# Substitutions in a nanobody against a helix-turn-helix regulator

The target is a helix-turn-helix transcriptional regulator from Terriglobia, possibly a single domain of it.

Target sequence: MTVPIQRDIYPNLKLRIYTSGLRQNRMAKMLGIDEAHLSKIINGFREPSEDLRARIAELLHCDSAWLFHKVFVTEESPVMDSELRPPSK

Starting nanobody, numbered sequentially along the chain: QVQLVESGGGLVQPGGSLRLSCAASGFTISDGVMAWFRQAPGKEREGVSWLYAVLRRLTYVDSVKDRFTISRHNANNTVYLQMNMLKPEDTAIYYCAAASLSDVGSPKGMTYYWGQGTQVTVSS

In silico complex, binder last:
Amino acid sequence: MTVPIQRDIYPNLKLRIYTSGLRQNRMAKMLGIDEAHLSKIINGFREPSEDLRARIAELLHCDSAWLFHKVFVTEESPVMDSELRPPSK
Amino acid sequence: QVQLVESGGGLVQPGGSLRLSCAASGFTISDGVMAWFRQAPGKEREGVSWLYAVLRRLTYVDSVKDRFTISRHNANNTVYLQMNMLKPEDTAIYYCAAASLSDVGSPKGMTYYWGQGTQVTVSS
Repeated sequence: MTVPIQRDIYPNLKLRIYTSGLRQNRMAKMLGIDEAHLSKIINGFREPSEDLRARIAELLHCDSAWLFHKVFVTEESPVMDSELRPPSK
Repeated sequence: QVQLVESGGGLVQPGGSLRLSCAASGFTISDGVMAWFRQAPGKEREGVSWLYAVLRRLTYVDSVKDRFTISRHNANNTVYLQMNMLKPEDTAIYYCAAASLSDVGSPKGMTYYWGQGTQVTVSS
């Protein structure tokens, strides 16, 4: 049984970093912060300053409000949850 | 062309359950973000739940997080919304929405393709 992630995080930030192809170590260098600081922001354990939010949004070419929208997130379980209903009819 | 076809809506009593389906064509559900939105009479369309396939993450608005479950079946290219413990305030047209990863981030976050909607009515 997979233990899902169940906390408020920034899924749009994670998604945009994924689509950008930027690795977190490179992002941290470009932002002038260490990787641990960036990781805590991405996972919702540390709130970025207004200035840092703007710099991240500029780096990722995204609207800041969308990027930092914090929501309750759960992890999708493998295969089993996707079969809540038999596929054939 | 992208098509999203919702089904499974209907009339149900308070406390009841419904399962909505969204069959996608022209779009691979594993390659983007799938979502359910709803629009109640006289209100703006609002997001309900999202499936971030590449992150394997599911999100829910607070009013439904203990009652609704978003899921998918990749082989059928179909997304589901299991709605339990339905309340009259859940009455709305429910829309399936899809965003390609290429449409993510700029300039306003996500641009969605929309289904036609399916009516859900919760009434005694």

All structures and effects on binding described here are computed predictions, with no laboratory measurement behind them.

## R56K/G109A

The mutant R56K/G109A comes out behind the starting design in the prediction. In CDR2, Lys56 keeps the backbone-to-backbone hydrogen bond with target Glu76 but loses arginine's additional bond to that residue's backbone. In CDR3, Ala109 rests against target Trp66, which glycine only grazed. Either the lost bond or the added methyl group could be responsible.

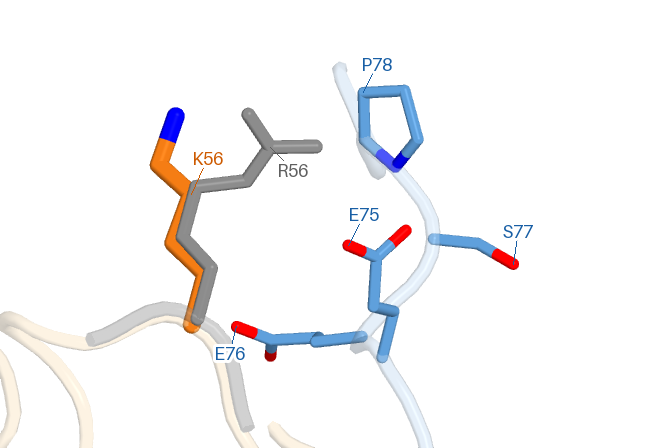
R56K near target Glu75, Glu76, Ser77 and Pro78, with the old side chain gray, the new one orange and target residues blue. Throughout, dashed lines are the polar contacts of just the one model drawn; the description keeps to bonds found in a majority of the models.

## L58I/L101F

L58I/L101F scores below the current lead, still the starting design. Ile58 in CDR2 retains its backbone bond to target Thr74 and adds packing there, while Phe101 in CDR3 reaches target Tyr18 as well as Thr19. Elsewhere, binder Thr59 gains a bond to the target's Phe72 backbone but leaves Pro11, and binder Lys65 leaves Phe72. The new contacts may come at the price of shifting their neighbours.

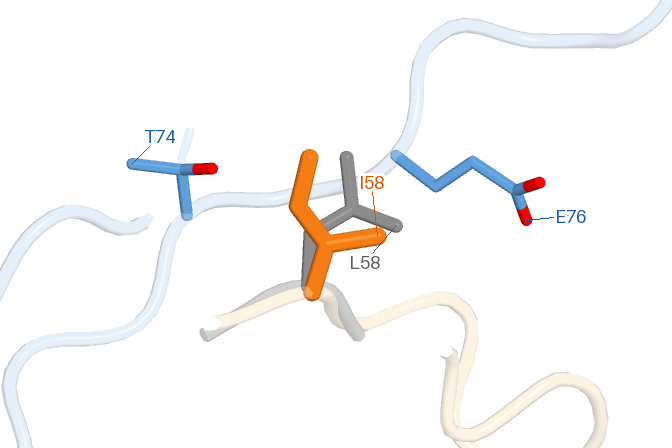
L58I beside target Thr74 and Glu76.

## V104Y/M110I

For the CDR3 pair V104Y/M110I, the predicted effect is strongly negative. Val104 nestles among the target's helical residues Leu15, Arg16 and Trp66. Tyrosine gives up Arg16 and hydrogen-bonds to target Asn12, while Ile110 keeps methionine's contact with Trp66. Binder Leu101 also replaces Val33 against Leu15. The ring may be too bulky here, although the branched isoleucine could contribute.

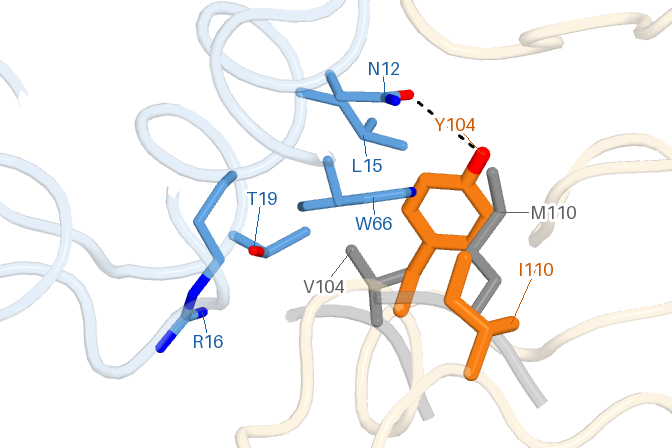
V104Y/M110I with target Asn12, Leu15, Arg16, Thr19 and Trp66.

## G105Y/G109S

G105Y/G109S is predicted to be highly deleterious. Gly105 lies lightly against target Arg16, His61, Cys62 and Trp66, and Gly109 brushes Trp66. Neither replacement holds a steady contact. Glycine permits close approach and unusual backbone angles, so CDR3 may need one or both of these glycines for its shape.

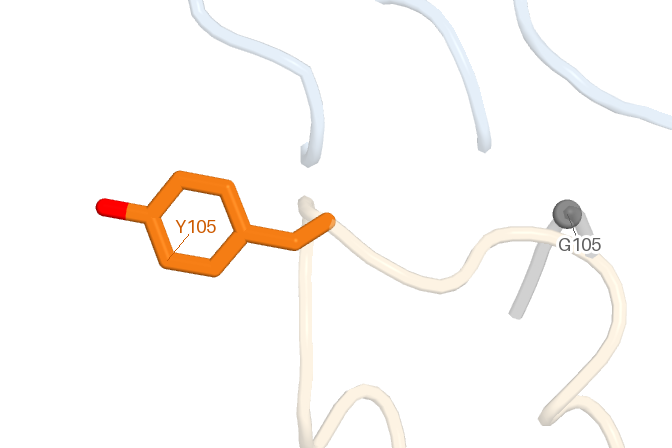
G105Y with the old binder laid onto the new pose, where no target residue is near enough to draw.

## L55T

The single substitution L55T falls behind in the prediction. Leu55 in CDR2 spans target Lys14 and Leu15, whereas the shorter, more polar threonine reaches only Lys14. Binder Arg57 also loses its packing against target Glu75. Leucine's nonpolar reach seems to matter on this helix.

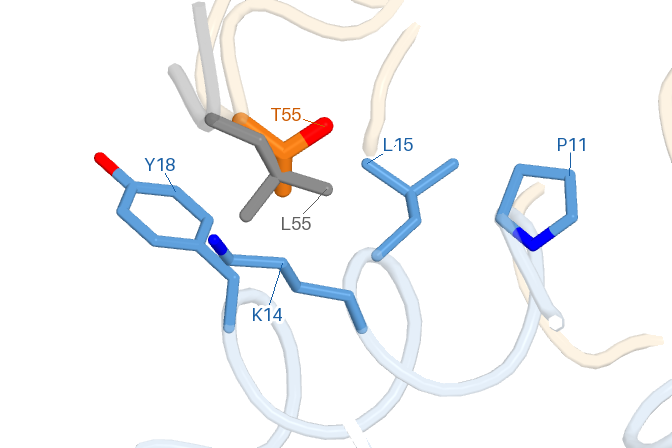
L55T near target Pro11, Lys14, Leu15 and Tyr18.

## V33Y

V33Y, in CDR1, scores below the current lead. Tyrosine preserves valine's contact with target Leu15 and adds a hydrogen bond to Asn12, and binder Leu55 gains target Tyr18. These gains do not explain the decline, though an extra hydrogen bond need not mean a better fit.

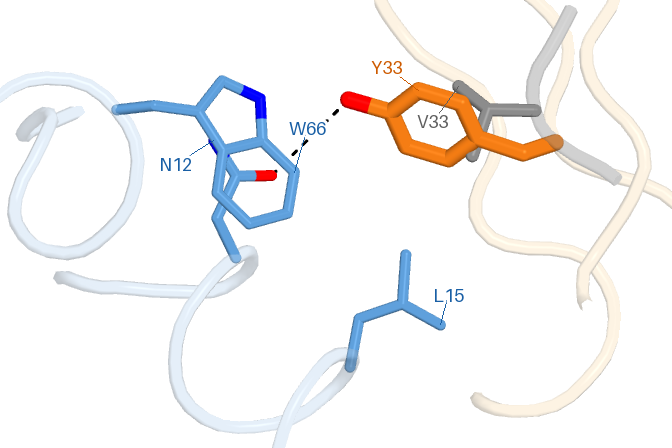
V33Y with target Asn12, Leu15 and Trp66.

## G105I/G109F

With G105I/G109F, the nanobody comes out far behind in the prediction. Of the target residues around Gly105, isoleucine only skims Cys62. Phe109 finds no stable partner, and binder Met110 loses target Trp66. Large nonpolar side chains appear to displace the loop, though their separate effects are unknown.

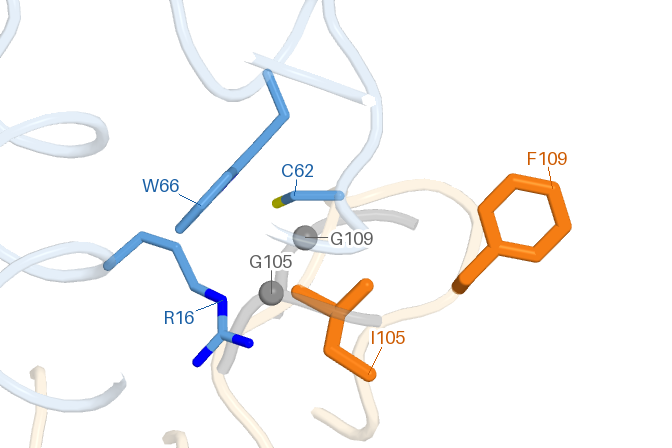
G105I/G109F near target Arg16, Cys62 and Trp66.

## V33W/G105A

The predicted effect of V33W/G105A is sharply negative. The mutant cannot be placed reliably on the target, so its contacts are unknown. Tryptophan may crowd target Leu15, or even alanine may be too much at position 105. The earlier mutants are compatible with both ideas.

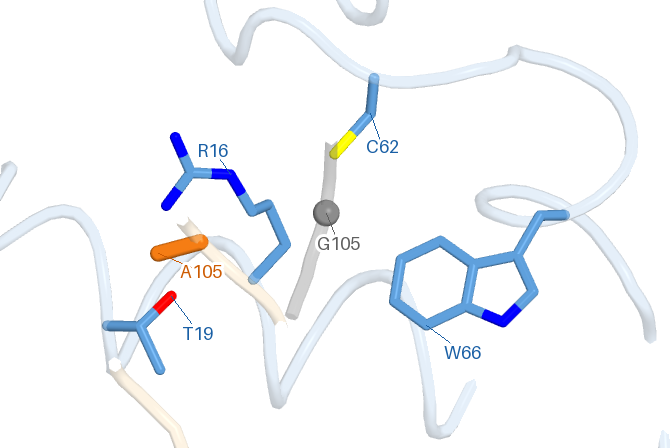
G105A laid onto the earlier design's pose, with target Arg16, Thr19, Cys62 and Trp66.

## L51R

L51R is predicted to be roughly neutral. Leu51 in CDR2 makes only glancing contact with target Glu76, while arginine lies against it and forms a salt bridge. Binder Val33 meanwhile loses target Leu15. That loss, or the cost of stripping water from the charges, may cancel the gain, and the substitution is not kept.

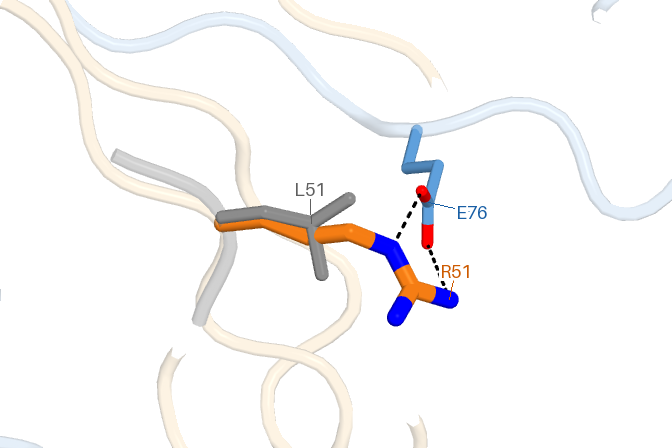
L51R beside target Glu76.

## Y52I/L58T

Y52I/L58T scores far below the current lead and yields no dependable model of the complex. In CDR2, Tyr52 covers target Pro11 and Leu15 and hydrogen-bonds to Asn12, a bond that isoleucine's side chain cannot make. Threonine also offers less nonpolar surface than Leu58 for resting on target Glu76. Either change could undermine the interface.

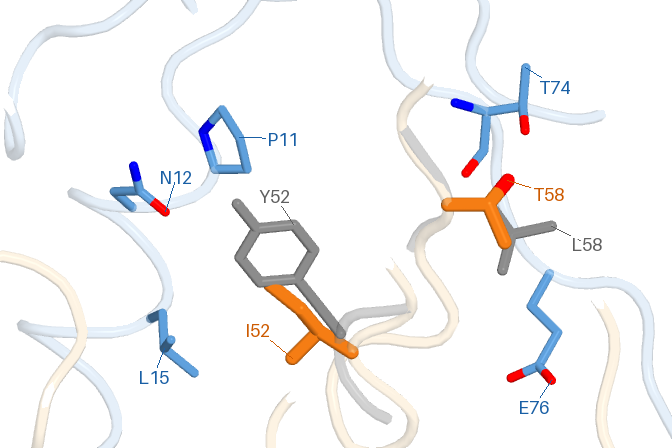
Y52I/L58T laid onto the earlier design's pose, with target Pro11, Asn12, Leu15, Thr74 and Glu76.

## T59D

T59D is predicted to be severely deleterious, leaving the binding arrangement uncertain. Thr59 in CDR2 sits against target Pro11, Val71 and Val73. Burying aspartate's charge among these nonpolar residues would be costly, which plausibly accounts for the result.

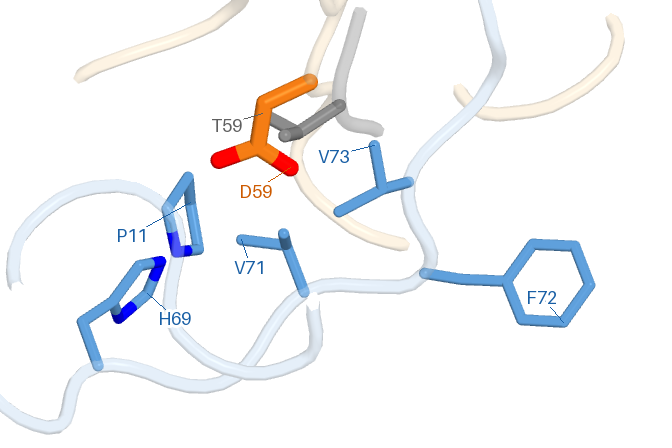
T59D near target Pro11, His69, Val71, Phe72 and Val73.

## L51M

L51M comes out about level in the prediction and is not carried forward. Like leucine, methionine only grazes target Glu76. Together with L51R, this suggests that the position accepts several long side chains without benefiting from them.

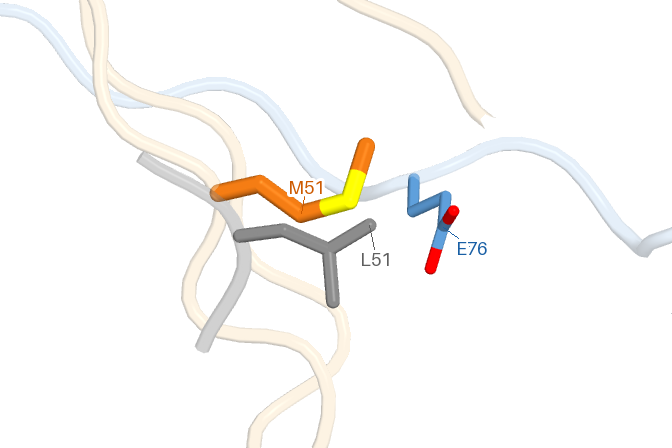
L51M beside target Glu76.

## V33A/L51G

V33A/L51G lands far behind in the prediction, with no trustworthy placement on the target. Alanine offers less surface to target Leu15 than valine does. Glycine removes a side chain that hardly meets target Glu76 but may support the nanobody's own fold. The two effects cannot be separated.

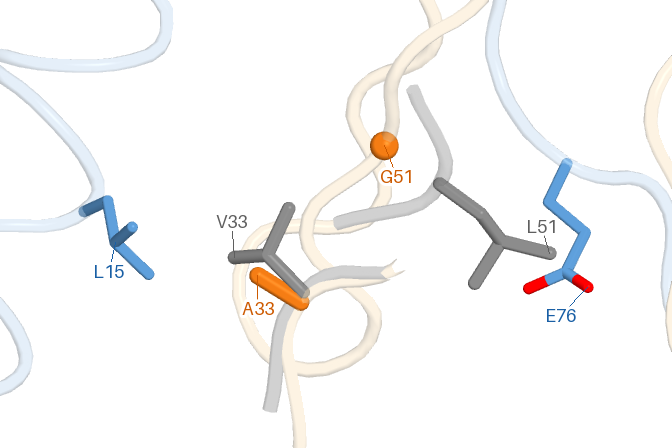
V33A/L51G laid onto the earlier design's pose, with target Leu15 and Glu76.

## V54I/R56Q

The predicted effect of V54I/R56Q is negligible, so the current lead stays. Ile54 in CDR2 meets target Tyr18 as valine does, although binder Val33 slips off target Leu15. Gln56 keeps the backbone pairing with target Glu76 and, like Lys56, lacks arginine's additional bond. That bond therefore looks dispensable, unless isoleucine compensates for it.

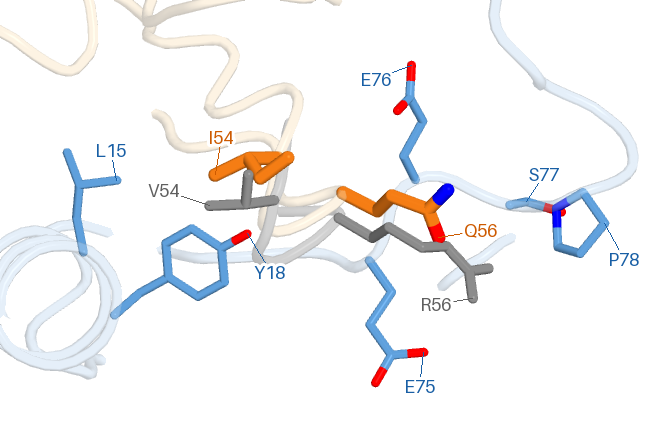
V54I/R56Q with target Leu15, Tyr18 and Glu75 through Pro78.

## R57L/T111P

R57L/T111P comes out ahead in the prediction and becomes the current lead. Arg57 in CDR2 packs against target Val73 and Glu75, but brings its positive charge close to Lys14. Leucine removes that repulsion and contacts target Ile5, Lys14 and Glu75. Position 111 in CDR3 has no lasting target contact before or after. Charge relief is the more evident explanation, but proline may help by stiffening the loop.

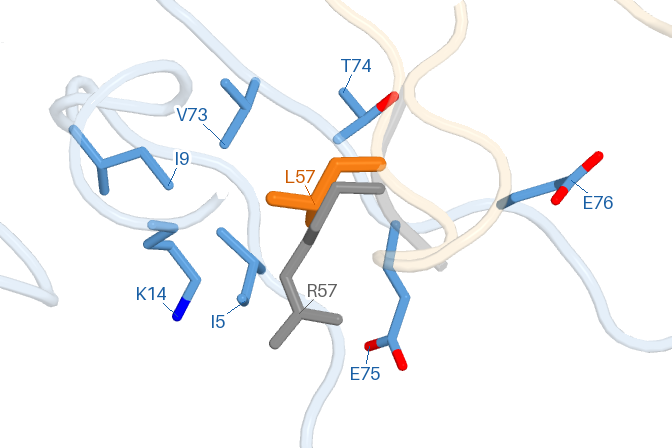
R57L among target Ile5, Ile9, Lys14 and Val73 through Glu76.

## T59A

Added to R57L/T111P, T59A is predicted to be beneficial and is kept. Alanine retains target Val71 but gives up Pro11 and Val73. Binder Leu57 now reaches Val73, and framework Tyr60 forms a backbone hydrogen bond with target Phe72, although binder Asp62 approaches the like-charged target Asp8. A small, uncharged side chain may let the backbones draw closer, which also fits the poor showing of aspartate.

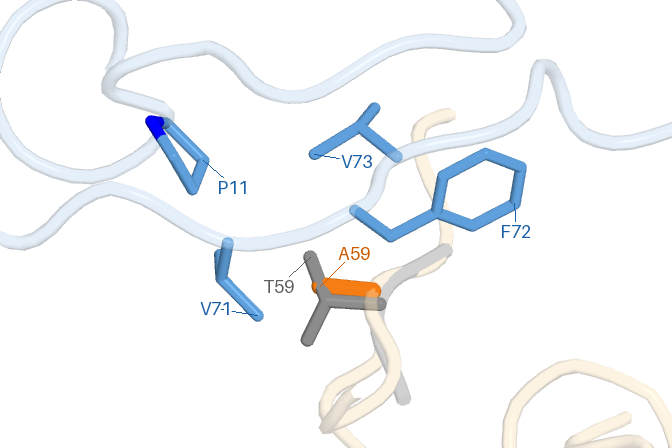
T59A with target Pro11, Val71, Phe72 and Val73.

## The final design

The best design carries R57L/T59A/T111P. It scores far above the starting nanobody, and its interface is predicted with confidence.

Final sequence: QVQLVESGGGLVQPGGSLRLSCAASGFTISDGVMAWFRQAPGKEREGVSWLYAVLRLLAYVDSVKDRFTISRHNANNTVYLQMNMLKPEDTAIYYCAAASLSDVGSPKGMPYYWGQGTQVTVSS

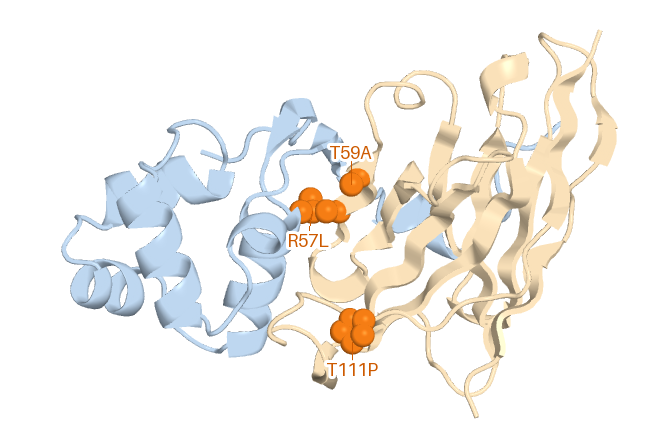
The final complex, with the target pale blue, the binder pale orange and side chains that differ from the start as orange spheres.

## What this target wants from a binder

The predictions favor backbone pairing along the target's strand and the loop after it: binder residues 56, 58 and 60 bond to target Glu76, Thr74 and Phe72, respectively. Alongside, they favor a small, uncharged residue at 59 and leucine at 57, the latter tested only together with Pro111. Framework Lys65 rests on target Phe72, and framework Arg72 forms a salt bridge with target Glu76. Binder Arg56 also pairs with target Asp81 in the final model, though glutamine was tolerated there earlier alongside V54I.

On the helices, the predictions favor nonpolar coverage of target Leu15, Tyr18, Thr19 and Trp66. Binder Val33, Val54, Leu55, Leu101, Val104 and Met110 supply it, while Tyr52 combines packing with a hydrogen bond to target Asn12. Glycines at 105 and 109 look safest to keep, although every replacement came with a second substitution.

The changes to avoid, by these predictions, are aspartate at 59, a short polar residue at 55, an aromatic ring at 33 and probably added bulk at 104 or a positive charge near target Lys14. Extra hydrogen bonds and salt bridges do not guarantee stronger predicted binding: a better design here seems to depend more on side chains that fit their surroundings and leave the backbones room to pair.